The target is an arsenate reductase from Bacteroidota.

Target sequence: MEDKIYHLSTCDTNRKILAEVKPGKKVKQINIKENNISEEDLDYVAEQLGGYEQVFSRKAQKYRKLGLHERELSEQEIKQLILEEYTFLKRPVSIINGKAFAGYTKEMVEGLKAELHAKKK

Starting nanobody, numbered sequentially along its chain like the target: QVQLVESGGGLVQAGGSLRLSCAASESTISGYTRGWFRQAPGPEREFVATIFPKNGFTYYRNSVKGRFTISRDNAKNTVYLQMNNMKPEDTAVYYCAAWSSLFGDLRGGFDYWGQGTQVTVSS

Structure prediction before any mutation:
Amino acid sequence: MEDKIYHLSTCDTNRKILAEVKPGKKVKQINIKENNISEEDLDYVAEQLGGYEQVFSRKAQKYRKLGLHERELSEQEIKQLILEEYTFLKRPVSIINGKAFAGYTKEMVEGLKAELHAKKK
Amino acid sequence: QVQLVESGGGLVQAGGSLRLSCAASESTISGYTRGWFRQAPGPEREFVATIFPKNGFTYYRNSVKGRFTISRDNAKNTVYLQMNNMKPEDTAVYYCAAWSSLFGDLRGGFDYWGQGTQVTVSS
């Protein structure tokens, strides 16, 4: 599994996280506006984190206008929404040493940083 | 300048069917997400159905799921709403919309709207 970080290059939070964790040259950084998450990577991250719900963002302005808040979405519906539209993906999403991270909580950012630098001792 | 034109509205008996069409004036809309909204008397348009451009994923308001089907014909730049088993509560002006991004403009980001077509379901 290739080490990679999916991010949005115009997002200040994502830029600050990347500056803090310092992924290094070997980690592929993918701007989700240009290349959304692949189905294979989405499935992998969702499995590790306990479902597509764990990588789904409700922050898009159209989330409420499409009525998505009015009912529970199935896991398959969430998967398809993320694949259709990058704004539904929590960001950043990382696969580092086969471990998945999603979002910008302190726990996730600290875990990502620790995994990126585990080899340095 | 893209224009969306709805057609197919009218009066139908409860339990009946109608098919709405939404034709777009330009093929540049082929990569856009398309949807149907409706407005009964009241302040807000409510979401009805969406069809996404890449894999053709569709999403429906719960109250119409199983009764309504959104589809598209890219060669004609047209989106359809097949409405079956209609109920009096489906009575509304139906609007089609198109958008290319889910990130907002000042109003929450639907790029184009049609002018609407009236659908009336009598009991």
């Amino acid at each position: 599994m290739e080490d990679k970080i999916y991010h949005l290059s115009t997002c200040d939070t994502n830029r600050k996280i990347l500056a803090e964790v310092k992924p290094g040259k070997k980690v592929k950084q993918i701007n989700i506006k240009e290349n959304n998450i692949s189905e294979e990577d989405l499935d992998y991250v969702a499995e590790q984190l306990g479902g597509y719900e764990q990588v789904f963002s409700r922050k898009a302005q159209k989330y409420r206008k499409l009525g998505l808040h009015e009912r529970e979405l199935s896991e398959q519906e969430i998967k398809q929404l993320i694949l259709e539209e990058y704004t539904f993906l929590k960001r950043p999403v990382s696969i580092i040493n086969g471990k998945a991270f999603a979002g910008y909580t302190k726990e996730m950012v600290e875990g990502l940083k620790a995994e990126l630098h585990a080899k340095k001792k | 300048q893209v224009q969306l034109v709805e057609s197919g509205g009218g009066l139908v008996q409860a339990g009946g069917s109608l098919r709405l069409s939404c034709a777009a004036s330009e093929s540049t809309i082929s990569g856009y997400t398309r949807g149907w909204f409706r407005q009964a008397p009241g302040p807000e348009r409510e979401f009805v159905a969406t069809i996404f451009p890449k894999n053709g994923f569709t999403y429906y308001r719960n109250s119409v799921k199983g009764r309504f089907t959104i589809s598209r014909d890219n060669a004609k730049n047209t989106v359809y709403l097949q409405m079956n088993n209609m109920k009096p509560e489906d009575t509304a002006v139906y609007y089609c919309a198109a958008w290319s991004s889910l990130f907002g403009d000042l109003r929450g980001g639907f790029d184009y709207w049609g002018q609407g077509t009236q659908v009336t379901v009598s009991s």

Every structure and effect described here is a computed prediction, and none rests on a binding experiment.

The first mutant combines G56V in the nanobody's CDR2 with S101P and L102M in CDR3, and it scores below the starting design. Originally, the backbones of G56 and S101 hydrogen-bond to target E84 and K62, respectively, while L102 rests against target K62, E85 and F88. The mutant has no reliable modelled pose, so its contacts cannot be read. Valine and proline both restrict the backbone and might disturb these loops, but no single replacement can be blamed. The starting design remains the reference, the best design so far and the parent of the next mutant.

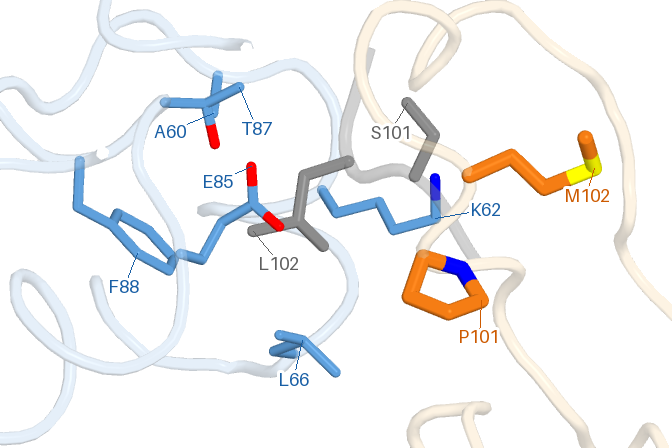
L102M and S101P are laid onto the earlier design's pose near target K62, E85 and F88, with old side chains gray, new ones orange and target residues blue. Each close-up shows one of several predicted models, with close polar atoms joined by dashes; only those that persist from model to model count as bonds in the text.

N55T, in CDR2, is predicted to be beneficial. The asparagine hydrogen-bonds to target Q80 and, through its backbone, to target E84. Threonine keeps both bonds and adds another to E84. Its short side chain probably holds a hydroxyl where it can serve both of these helix residues. The mutant becomes the reference.

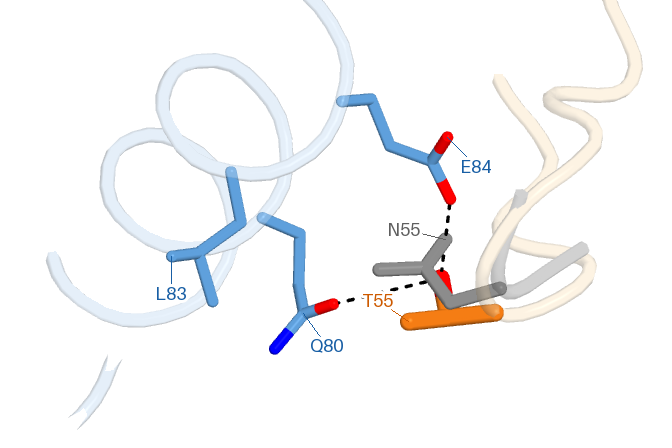
N55T is shown with target Q80, L83 and E84.

With F103S in CDR3, the modelled interaction gets much stronger. In the reference, the phenylalanine only grazes target Y86, and the serine has no lasting contact at all. The gains appear elsewhere, as binder L102 settles against target K33 and binder F110 against target K62. Removing a large, poorly buried ring may let the loop sit more comfortably. S103 is carried forward.

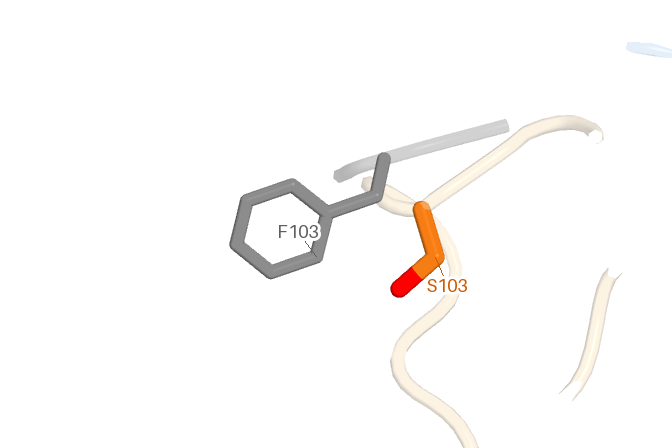
F103S is shown with no target residue close enough to draw.

Next door, L102G is predicted to boost binding. The leucine's contact with target K33 gives way to a hydrogen bond from the glycine backbone to target E85. Around it, binder S101 bonds to the backbone of target E84, the S103 backbone bonds to target K62, and binder D105 forms a salt bridge with K33. Binder F52, W99 and S101 lose their contacts with E85. Glycine's small size and flexibility plausibly let CDR3 bring its main chain closer to this charged surface. This mutant is the new reference.

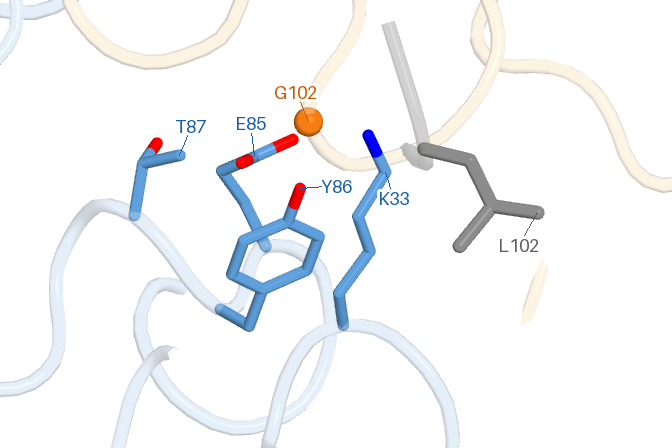
L102G is shown beside target K33, E85, Y86 and T87.

The CDR2 mutant Y59F scores far below the reference. Tyrosine lies against target L68, R71 and L73, whereas phenylalanine shifts to R71, E77 and L81. Binder K54 and T55 also lose their hydrogen bonds to target L83 and Q80, and binder F57 loses touch with L81. Only a hydroxyl has been removed, which suggests that a polar group at position 59 helps to place the whole loop. The tyrosine is retained.

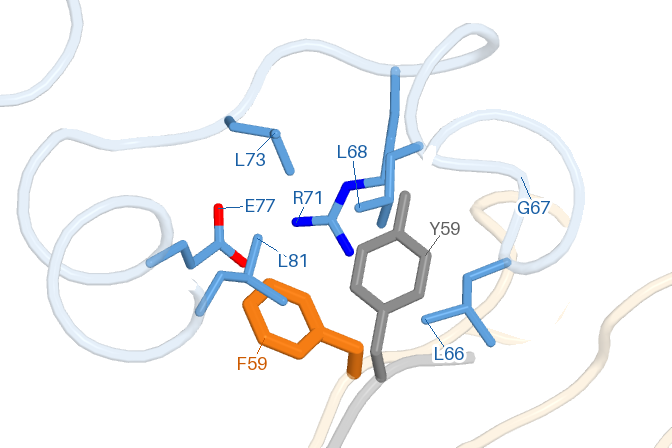
Y59F is shown among target L68, R71, L73, E77 and L81.

K54I, also in CDR2, is predicted to be neutral. Isoleucine cannot make the lysine's hydrogen bond to the backbone of target L83, but it preserves both the packing and the backbone hydrogen bond with target E84. Binder L106 also picks up a contact with target K59. A positive charge thus seems dispensable here, even beside a glutamate. The reference is unchanged.

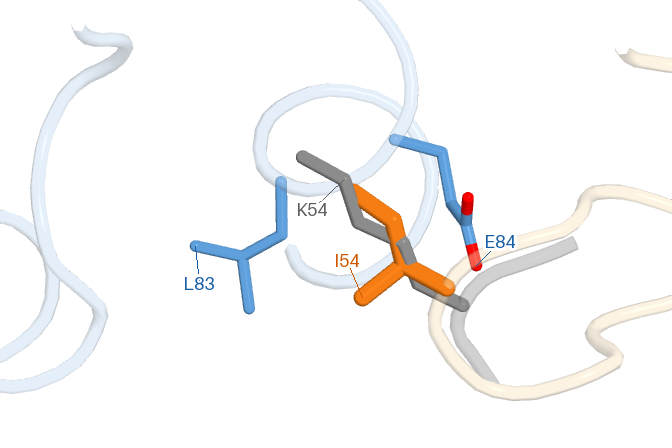
K54I is shown next to target L83 and E84.

Together, G56E in CDR2 and G102Q and G108E in CDR3 are predicted to be deleterious. Position 56 only brushes target E84 either way, and position 108 keeps its backbone hydrogen bond to target K65. Q102 bonds to the backbone of target K33 in place of the glycine's bond to E85. Binder F52 and W99 regain E85, while the S101 and S103 hydrogen bonds that arrived with L102G disappear. This resembles a reversal of that earlier rearrangement, although the three replacements cannot be judged separately. All three glycines stay.

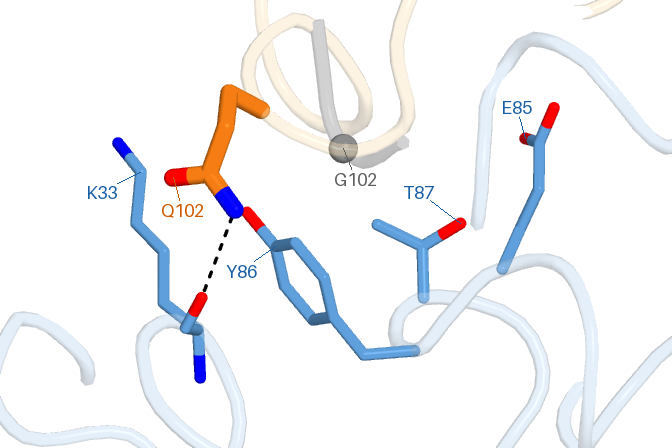
G102Q is shown with target K33, E85, Y86 and T87.

A mutant joining K54I and Y59N in CDR2 with R107E in CDR3 scores above the reference. I54 again gives up the bond to target L83 and holds on to E84. N59 keeps the tyrosine's contact with target L68, lets go of R71 and L73, and hydrogen-bonds to the backbone of L66. Position 107 bonds to target K65 through its backbone both before and after, though glutamate may suit this lysine-rich helix better than arginine does. Binder F47 now touches target G67, and T55 nestles against Q80 and E84. Since K54I alone is neutral, the gain probably involves one or both of the others, but neither is isolated. All three enter the reference.

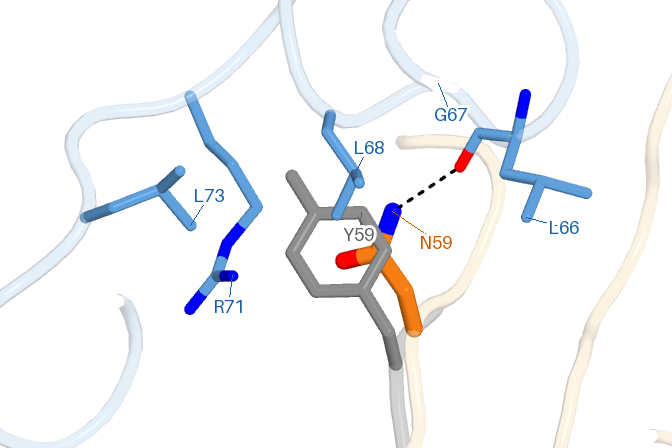
Y59N is shown near target L66, G67, L68, R71 and L73.

Lengthening that asparagine with N59Q leaves the modelled interaction about as strong as before. Glutamine retains the contacts with target L66 and L68 and adds hydrogen bonds to R71 and the G67 backbone. Binder L106 gains target K59, while F47 loses G67. Either amide appears to meet the need for a polar group, and extra hydrogen bonds need not bring a net gain. N59 stays.

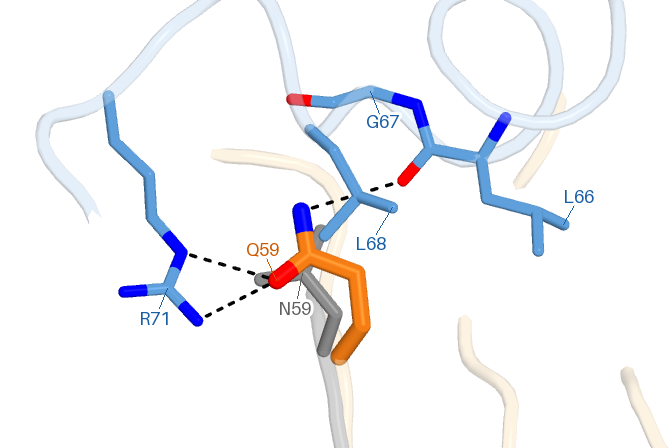
N59Q is shown with target L66, G67, L68 and R71.

In CDR3, S101A scores level with the reference. The serine's hydrogen bond to the backbone of target E84 is exchanged for contact between the alanine methyl and target Y86. The hydroxyl therefore looks optional when another small residue takes its place. The reference keeps serine.

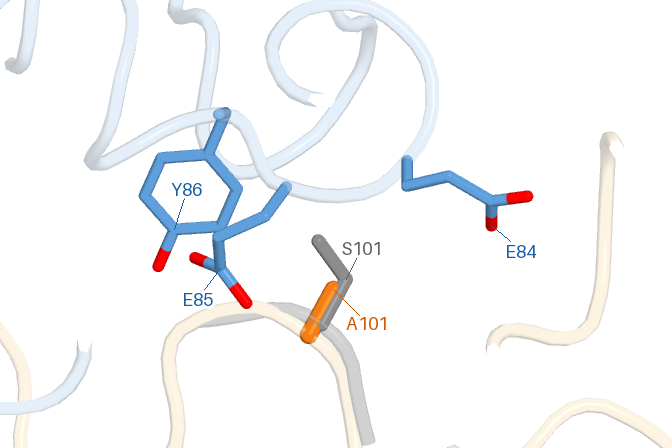
S101A is shown beside target E84, E85 and Y86.

The CDR2 replacement F57L is predicted to have little effect on binding. Phenylalanine spans target L68, E77, Q80 and L81, while leucine reaches only Q80 and L81, and the backbone bond from binder G56 to target E84 is lost. Covering the Q80 and L81 part of the helix with a hydrophobic side chain may be enough. F57 is kept.

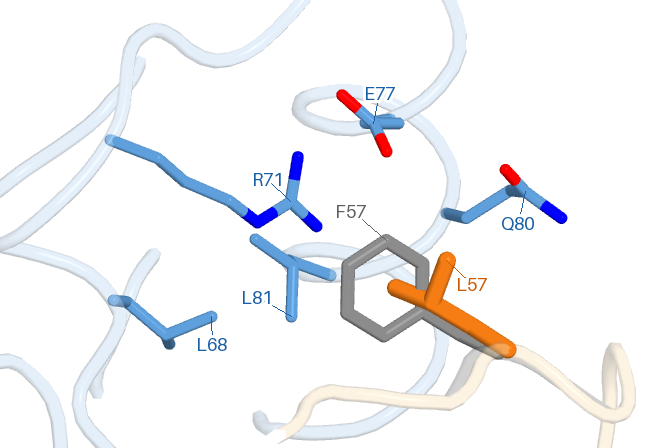
F57L is shown against target L68, E77, Q80 and L81.

When P53Y is introduced in CDR2, the modelled interaction gets weaker. Proline hardly meets target E84, whereas the tyrosine forms a backbone hydrogen bond to it. However, binder T55 stops packing against E84, and G56 loses its bond to the same residue. Proline's rigid ring may shape the turn so that its neighbours can engage the glutamate, and it stays in the reference.

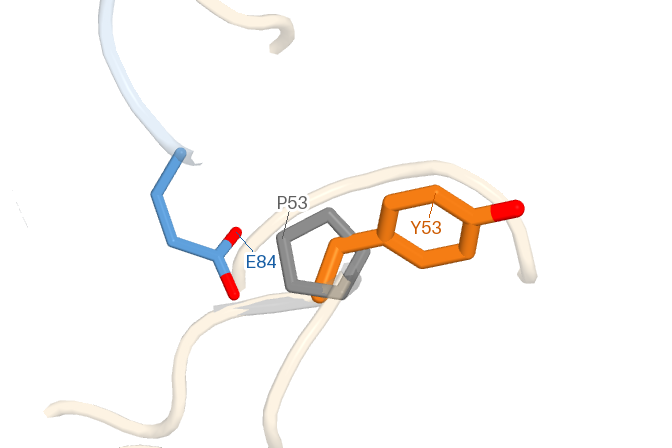
P53Y is shown with target E84.

F57R is predicted to diminish binding sharply. The phenylalanine covers target L68, E77, Q80 and L81, but the arginine mutant yields no dependable pose to compare with it. Given that leucine is tolerated, a likely cause is the placement of a charged group against two target leucines, despite the nearby E77. The replacement is dropped.

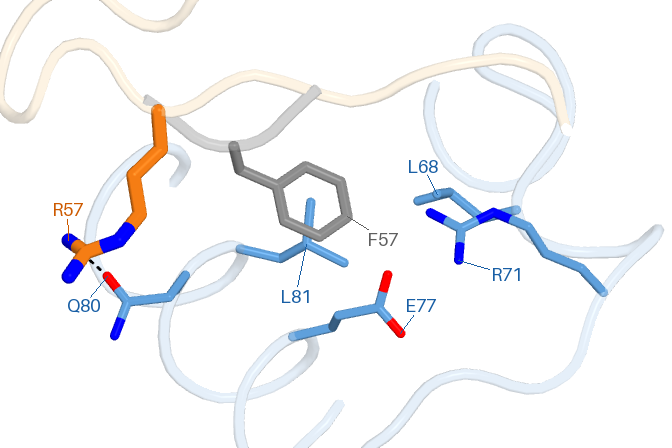
F57R is shown near target L68, R71, E77, Q80 and L81.

Back in CDR3, S101M scores below the reference. Methionine trades the serine's bond to the target E84 backbone for packing against E85 and Y86. Binder T50, F52 and F57 gain contacts with target L66, F88 and E84, respectively. Further along CDR3, however, L106 loses target A60 and Q61, and E107 loses its backbone bond to target K65. Because alanine is tolerated, the trouble is probably bulk, which may push the loop away from that stretch of the target. Serine remains.

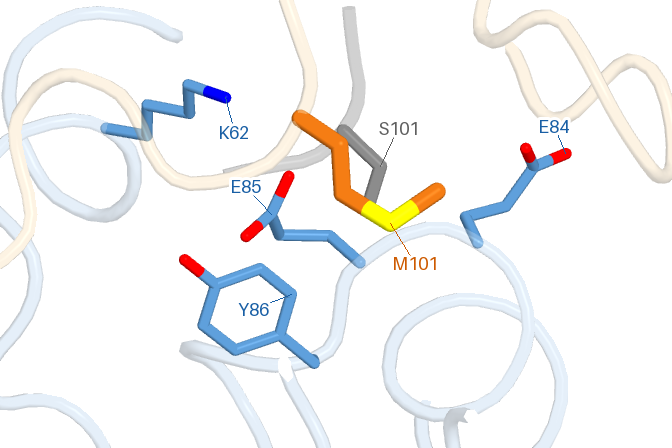
S101M is shown among target K62, E84, E85 and Y86.

G108K, in the same loop, is predicted to be deleterious. The glycine backbone hydrogen-bonds to target K65, but the lysine makes no persistent contact. Binder S101 also loses its bond to target E84, and L106 its main-chain bond to Q61. Repulsion from target K62 and K65 is a plausible cause, since the earlier mutant containing glutamate here kept the K65 bond, though it too scored below its reference. Lost flexibility may also contribute. G108 is retained.

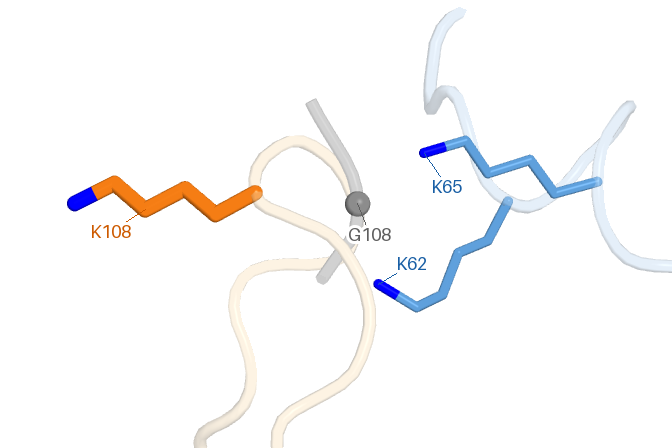
G108K is shown next to target K62 and K65.

With P53T in CDR2, the modelled interaction weakens. Like tyrosine, threonine turns the proline's marginal contact with target E84 into a backbone hydrogen bond, while binder G56 loses its own. A small and a large residue giving the same result points to the loss of proline's backbone constraint more than to size. The reference stands.

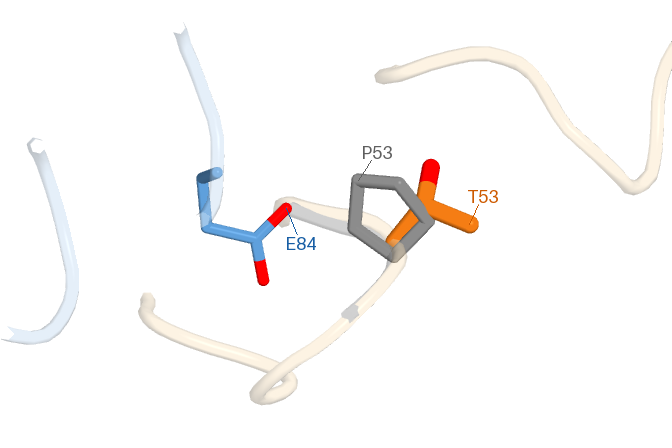
P53T is shown with target E84.

The best design overall carries K54I, N55T, Y59N, L102G, F103S and R107E. It scores far above the starting nanobody, and its interface is predicted with confidence.

Final sequence: QVQLVESGGGLVQAGGSLRLSCAASESTISGYTRGWFRQAPGPEREFVATIFPITGFTNYRNSVKGRFTISRDNAKNTVYLQMNNMKPEDTAVYYCAAWSSGSGDLEGGFDYWGQGTQVTVSS

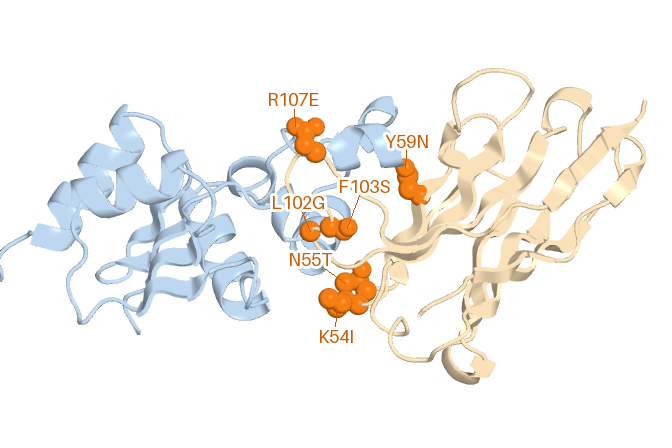
The whole final complex has the target in pale blue and the binder in pale orange, with side chains that differ from the start as orange spheres.

The predictions favor a binder that surrounds target E84 with the backbone of CDR2 positions 54 to 56, supported by proline at 53 and threonine at 55. Position 54 accepts lysine or isoleucine. Position 57 wants a hydrophobic side chain over target Q80 and L81, and position 59 does well with an amide that can reach the L66 backbone. Binder F47, F52, W99 and F110 gather around target L66, although none of them is varied here.

In CDR3, the predictions favor small residues: serine or alanine at 101, glycine at 102, serine at 103 and glycine at 108. These appear to let the loop's main chain bond to target Q61, K62, K65 and E85. They disfavor bulk at 101 to 103, lysine at 108, arginine at 57, a ring without its hydroxyl at 59, and giving up the proline at 53.